# Mutations in a minibinder designed against Atr9

The target is the bacterial protein Atr9.

Target sequence: MVLARKTFKTGIDINYKAKIGYGLYIGHGGPLIINGSAIIGNNCNFSQFTTIGSLSNNAAIIEDNVYIGPQVCILENVRIGTGAMIGAGSIVTKNVEKNKVVVGNPAKAIKDVNIDVINNKWIKY

Starting binder sequence: QSEEELKRMSLANMERILQMNIRRMRERAARDPNLSPEAQREARDSIQEVIEYMRRYGGAAEADAVQAALDQ

Predicted structure:
């Protein structure tokens, strides 16, 4: 990933107090806002126009290997389980179990994630 | 960036996402005559929850705009 892309992407705003693991991938596009109280695990993949915010200091806990699609709103006081995938445009107001694909408003599980789906979302050759 | 700027940006993004979801909710209701009243109520309730969250933490203008759109 080339650092020069961050200088062209106004609105990528990650508070340095956020605890972020290794391997975070940030897609291209518009604003991505991550509150400093967020805890983010390893190898997550976040898309543009998504807010992992807290208007207090209790932002979401995002476990490992989570994919978050574009234009997702994740409220505070939720935990997103390891390997979960959050579909574009979802409103997440409750915990998401590990390895679930959730979509919609409100976000609801529609199926289980498997390794092939994750590989197709994050690695395209 | 200051904490206040981050807050304003978060509120703006939340408003944008909620406006999009209101539009989607209405389009779904218009196109699906079998959409249950409970599904419609759940969608409205989740939007309402975010509106109230925004209002609690200083986003009254943004919350009012979304509330007006939701109530149309």

All structures and binding outcomes described here are computed predictions, not measurements.

Trial 1 makes E42A and V50I in the binder's second helix, and predicted affinity decreases. Originally E42 lies against target P106 and forms a salt bridge with target K108, while V50 touches target L75. The variant cannot be placed reliably, so the lost charge pair and the added bulk are only possible causes. The starting design remains the baseline.

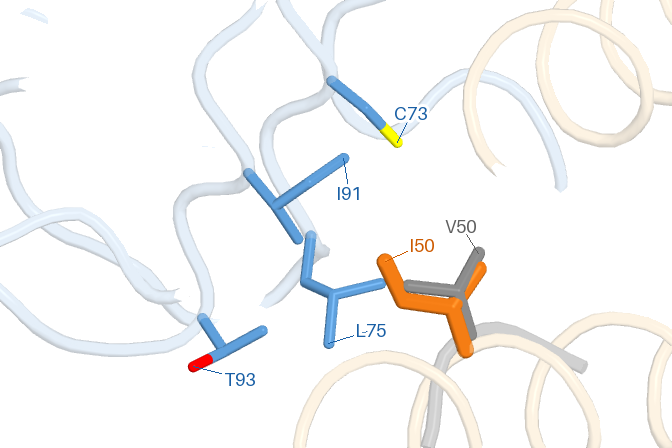
Binder mutation V50I near target C73, L75, I91 and T93, with the old side chain gray, the new one orange and target residues blue. In every panel, a dashed line is a polar contact in that particular model; the text goes by what most predictions agree on, which may be fewer bonds.

Trial 2 combines S10T in the first helix with S46T in the second, and computed binding goes up sharply. Binder S10 only grazes target I33 and T51, whereas T10 rests on target L55. Binder S46 touches target P106 and hydrogen-bonds to N105; T46 gives up that bond and fits against target I91, N105 and P106. Elsewhere, binder M14 gains target C73, while binder L6 and E49 lose contacts. Threonine's extra methyl group plausibly suits these largely nonpolar patches, though neither site can be credited alone. Both mutations enter the baseline.

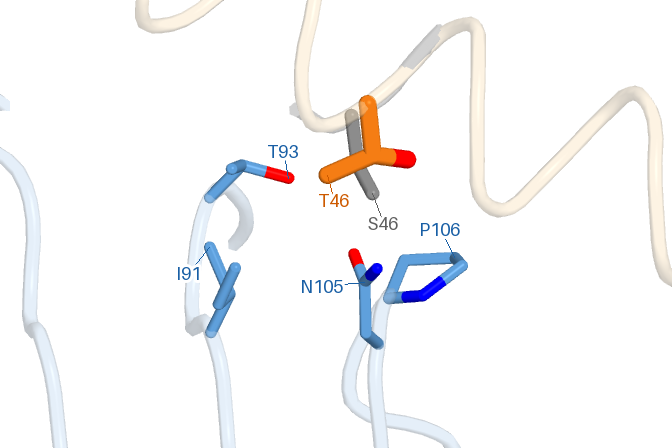
S46T beside target I91, T93, N105 and P106.

Trial 3, E49I with Y53F in the second helix, is predicted to be advantageous. Binder position 49 stays at the fringe, exchanging a faint contact with target T93 for one with L75. Binder Y53 hydrogen-bonds to target E76 and the backbone of L55. Lacking the hydroxyl, F53 instead lies across target G53, S54, L55 and L75. The first helix also adjusts, gaining contacts with target F49, T51 and N105 while losing some with L55 and I33. A well-seated ring may be worth more than the hydrogen bonds, although removing the charge at position 49 could also contribute. Both mutations are carried forward.

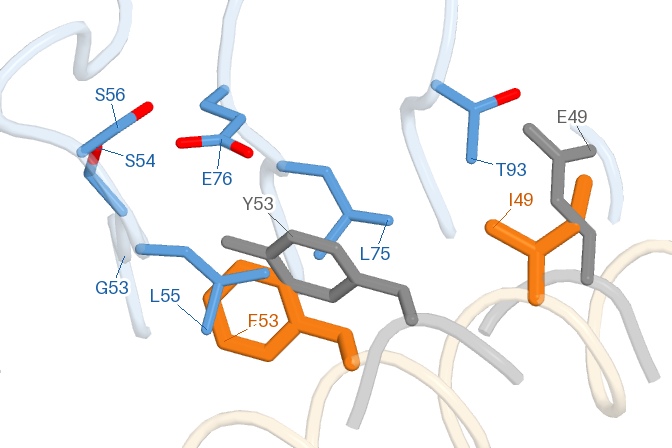
Y53F and E49I with target G53, S54, L55, L75, E76 and T93.

Trial 4 introduces I17V and A43V, one in each helix, and the predicted effect is strongly negative. Binder V17 still meets target Q71 and C73, with one carbon fewer. Binder V43 touches target N105 but lacks the backbone hydrogen bond that A43 makes to it, and binder N21 loses target I91. Thinner packing at one site or crowding at the other could be responsible. Neither mutation is kept.

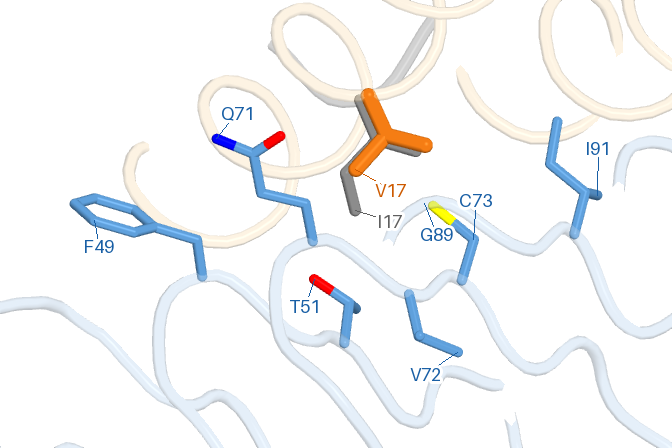
I17V among target F49, Q71, V72, C73 and I91.

Trial 5 restores two starting residues through T10S and F53Y, and predicted affinity decreases greatly. Binder position 10 has only glancing contacts either way. Binder Y53 keeps the ring's four neighbours and adds a hydrogen bond to the backbone of target S54. Binder M14 loses target C73, while binder I17 gains target V72. These modest shifts do not explain so large a drop, and the baseline stands.

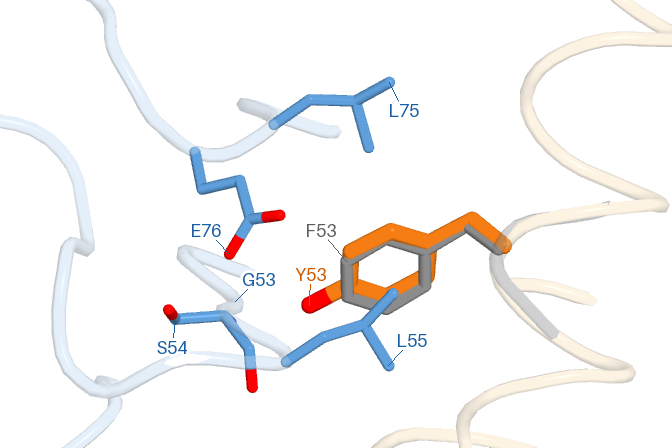
F53Y beside target G53, S54, L55, L75 and E76.

Trial 6 pairs N13D with F53Y and is predicted to be very harmful. In the first helix, D13 keeps the hydrogen bond that N13 makes to target T51 but moves from target F49 to I33. Binder Y53 bonds again to target L55 and E76, leaving G53 and S54. Partly burying a carboxylate or a hydroxyl costs interactions with water, which these bonds may not repay. The pair is dropped.

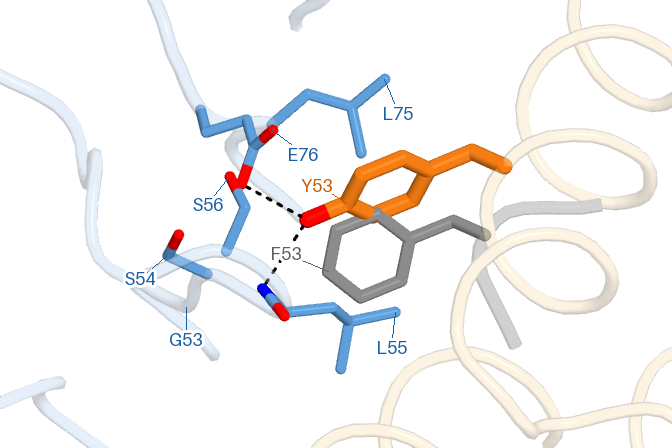
F53Y with target G53 through S56, L75 and E76.

Trial 7 makes L6F and L18A in the first helix and is predicted to be tolerated, with essentially no change. Binder L6 only brushes the target, whereas F6 reaches target D13, N15, I33 and I34. Binder A18 loses leucine's faint contact with target I91. The added contacts may be worth little, or the two mutations may offset each other. The baseline keeps both leucines.

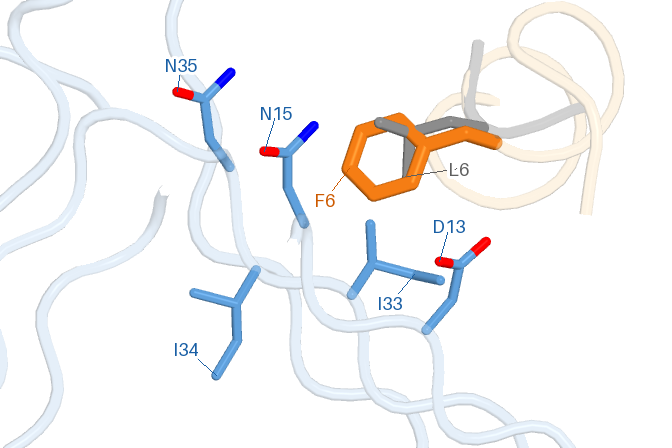
L6F near target D13, N15, I33 and I34.

In trial 8, R24N accompanies F53Y, and computed binding goes down steeply. Binder R24, in the first helix, skims target A88 and G89, while the shorter N24 has no steady partner. Binder Y53 retains only target G53 and L55, and binder M14 and R16 lose target T51 and F49, respectively. Three unfavorable pairs now share F53Y, which suggests that the hydroxyl is a liability, though none tests it alone. The baseline is unchanged.

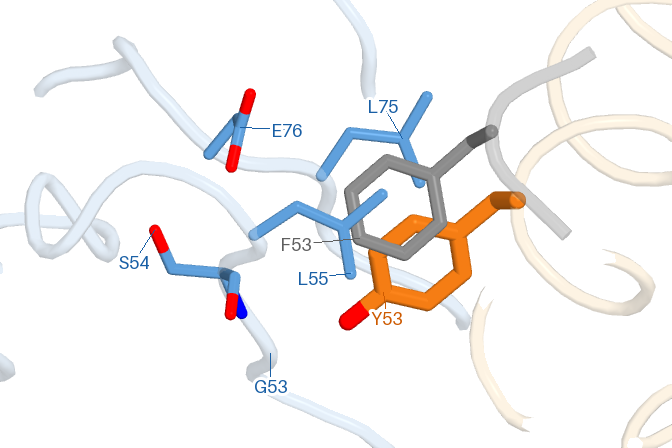
F53Y and target residues G53, S54, L55, L75 and E76.

Trial 9, N13W with Y57F, is predicted to be severely damaging. In the baseline, binder N13 sits against target F49 and bonds to T51, while binder Y57, in the second helix, leans on target L55. No dependable bound arrangement emerges for the variant. Tryptophan may be too large for asparagine's place, but there are no new contacts to confirm this. Both mutations are discarded.

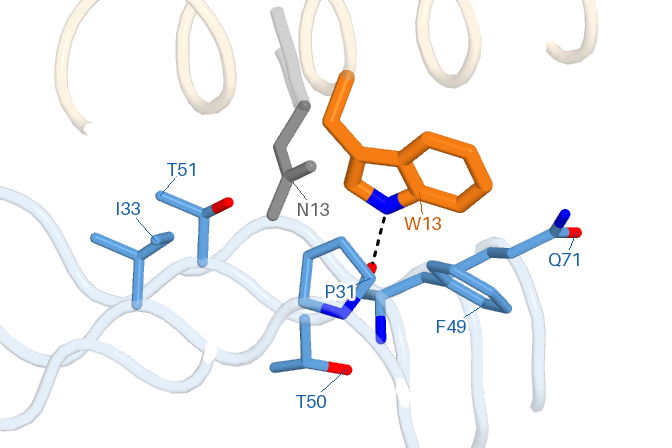
N13W among target P31, I33, F49, T51 and Q71.

Trial 10 makes R16F in the first helix and R56T in the second, and predicted affinity decreases markedly. Binder R16 lies on target F49, whereas F16 meets target Q71 instead of pairing with that ring. Binder T56 preserves the contact with target L55, and binder M20 loses target G89. The arginines' flexible reach or positive charge may matter, and the baseline retains both.

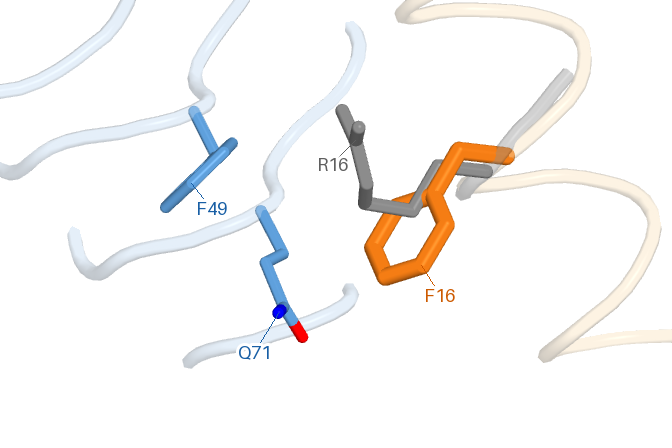
R16F with target F49 and Q71.

For trial 11, M9N with I47L, the predicted effect is negative. Binder position 9, in the first helix, touches target I33 before and after, and L47, in the second, meets target N105 more fully than I47 does. No lost contact accounts for the result, although a polar amide is probably a poorer partner for isoleucine than methionine is. Neither mutation is adopted.

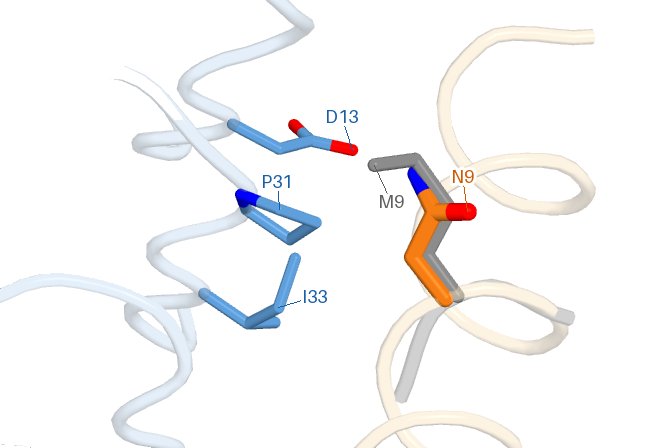
M9N near target D13, P31 and I33.

Trial 12 combines N13A with Y57F, and computed binding goes down substantially. Binder A13 loses both the hydrogen bond to target T51 and the contact with F49, and only grazes I33. Binder F57 still rests on target L55. The contacts point to position 13, but a role for the missing hydroxyl at position 57 cannot be excluded. The baseline stays.

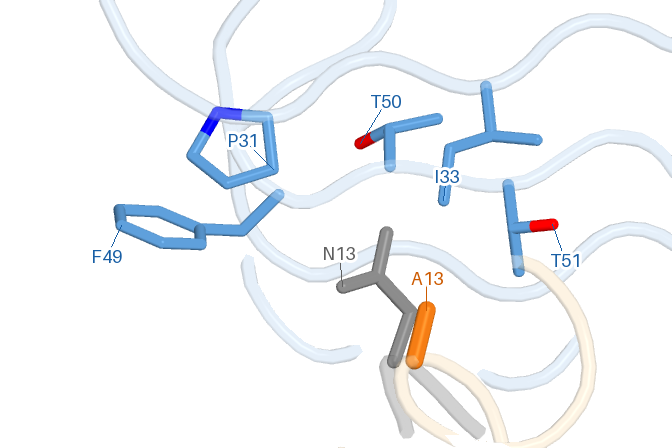
N13A beside target I33, F49, T50 and T51.

Trial 13 introduces M9V and F53D, which together are predicted to be highly damaging. Valine shortens the side chain that reaches target I33, and aspartate replaces the ring on target L55 and L75 with a negative charge near E76. Lost nonpolar surface and repulsion are plausible causes, but the variant's position on the target is uncertain. It is set aside.

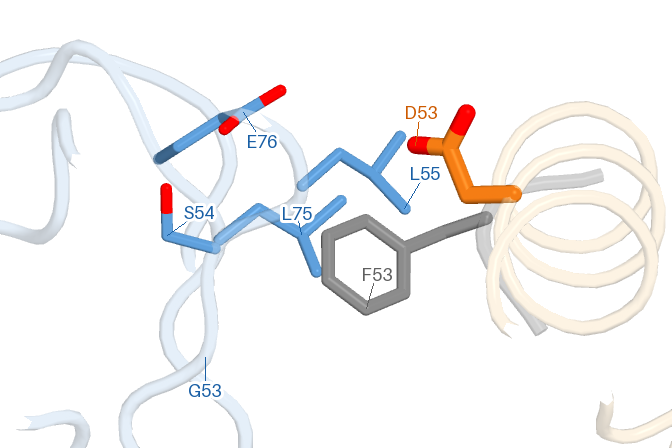
F53D, with the variant laid onto the baseline's pose, near target G53, S54, L55, L75 and E76.

With F53S and R56A in trial 14, predicted affinity decreases sharply. Both original side chains touch target L55 from neighbouring turns of the second helix. The small replacements would presumably leave that leucine uncovered, although no trustworthy complex is obtained. The baseline holds.

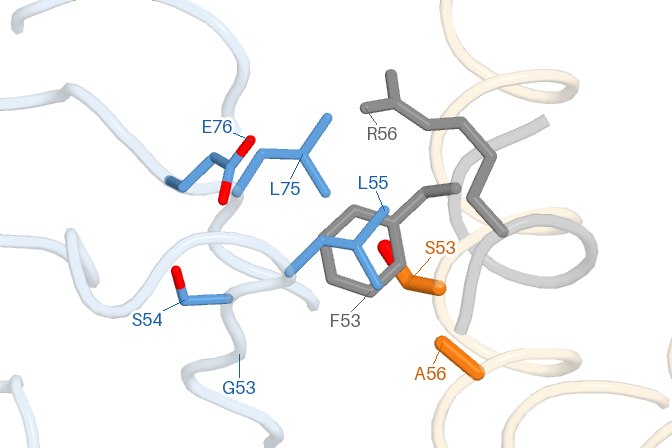
F53S and R56A with target G53, S54, L55, L75 and E76.

Trial 15 makes M14H and N21L in the first helix, and the predicted effect is strongly negative. Binder M14 covers target T51 and C73, while binder N21 bonds to the backbone of target G89 and touches I91 and N105. Histidine is stiffer and more polar than methionine, and leucine's side chain cannot hydrogen-bond. Either could matter, but the new contacts cannot be established. Neither mutation is retained.

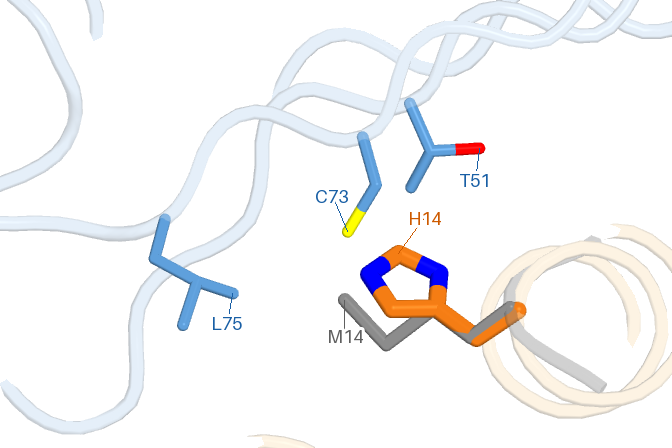
M14H, with the variant superimposed on the baseline's pose, beside target T51, C73 and L75.

Trial 16, T46I with F53M, is predicted to be very harmful. Isoleucine adds bulk and removes a hydroxyl where binder T46 meets target I91, N105 and P106, and methionine replaces the flat ring over target G53 through L55. The variant has no reliable placement, but the result hints that shape matters as well as hydrophobicity. The baseline is kept.

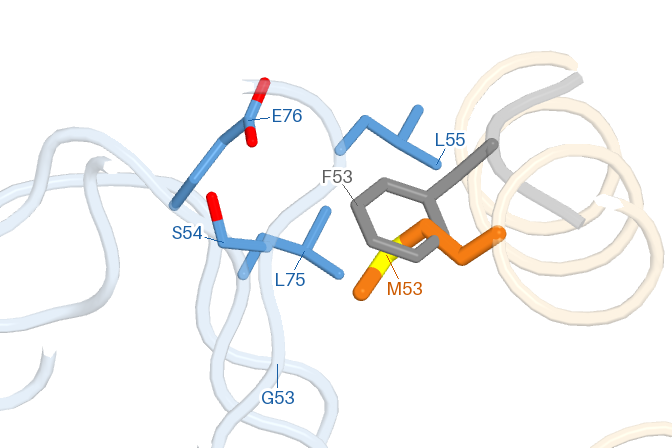
F53M near target G53, S54, L55, L75 and E76.

Trial 17 applies T10S and T46S, and computed binding goes down greatly. Binder S10 settles on target I33, but binder S46 keeps only target P106, losing I91 and N105. Binder M14 also loses target T51 and C73, and target L75 trades binder F53 for I49. This reversal of trial 2 supports the value of the threonine pair, which may help seat both helices. The serines are not adopted.

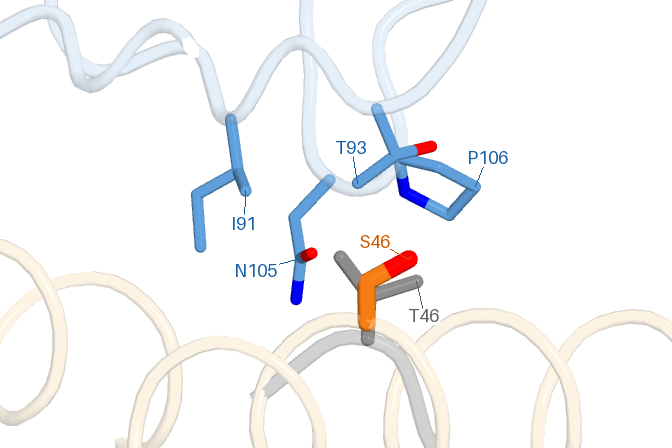
T46S beside target I91, T93, N105 and P106.

The best design overall comes from trial 3 and carries S10T, S46T, E49I and Y53F. Its predicted binding is far better than that of the starting design, and its interface is modelled with confidence.

Final binder sequence: QSEEELKRMTLANMERILQMNIRRMRERAARDPNLSPEAQREARDTIQIVIEFMRRYGGAAEADAVQAALDQ

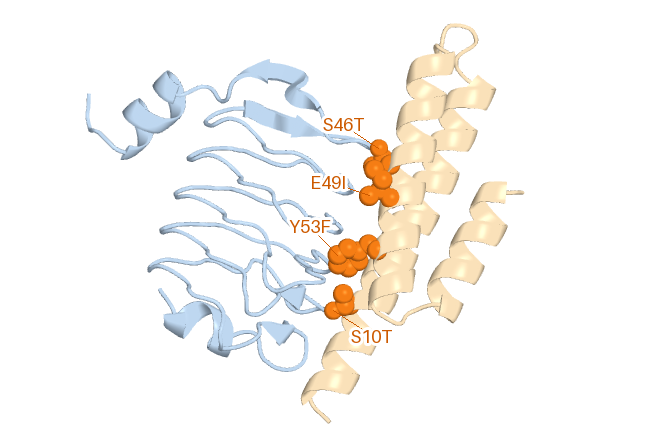
The whole final complex, with the target pale blue, the binder pale orange and side chains that differ from the start as orange spheres.

Against Atr9, the predictions favor two helices that combine closely fitted nonpolar groups with a few polar anchors. On the binder's first helix, they favor long nonpolar side chains: M9 on target I33, M14 on target T51 and C73, and I17 on target Q71 and C73, with binder M20 alongside. Neutral amides at binder positions 13 and 21 supply hydrogen bonds to target T51 and the G89 backbone. On the second helix, they favor phenylalanine at 53 over target G53, S54, L55 and L75, and threonine at 46 against target I91, N105 and P106, together with threonine at binder position 10. The favored design also keeps binder E42 paired with target K108, a small A43 beside target N105, R16 on target F49, and R56 and Y57 on target L55.

The predictions disfavor variants with tyrosine, methionine, serine or aspartate at binder position 53, those with a charged, tiny or bulky residue at 13, and those that return both threonines to serine. Extra aromatic contact at position 6 brings no net predicted gain when combined with L18A. Because every trial changes two residues, these preferences are firmer for the pairs than for any single position.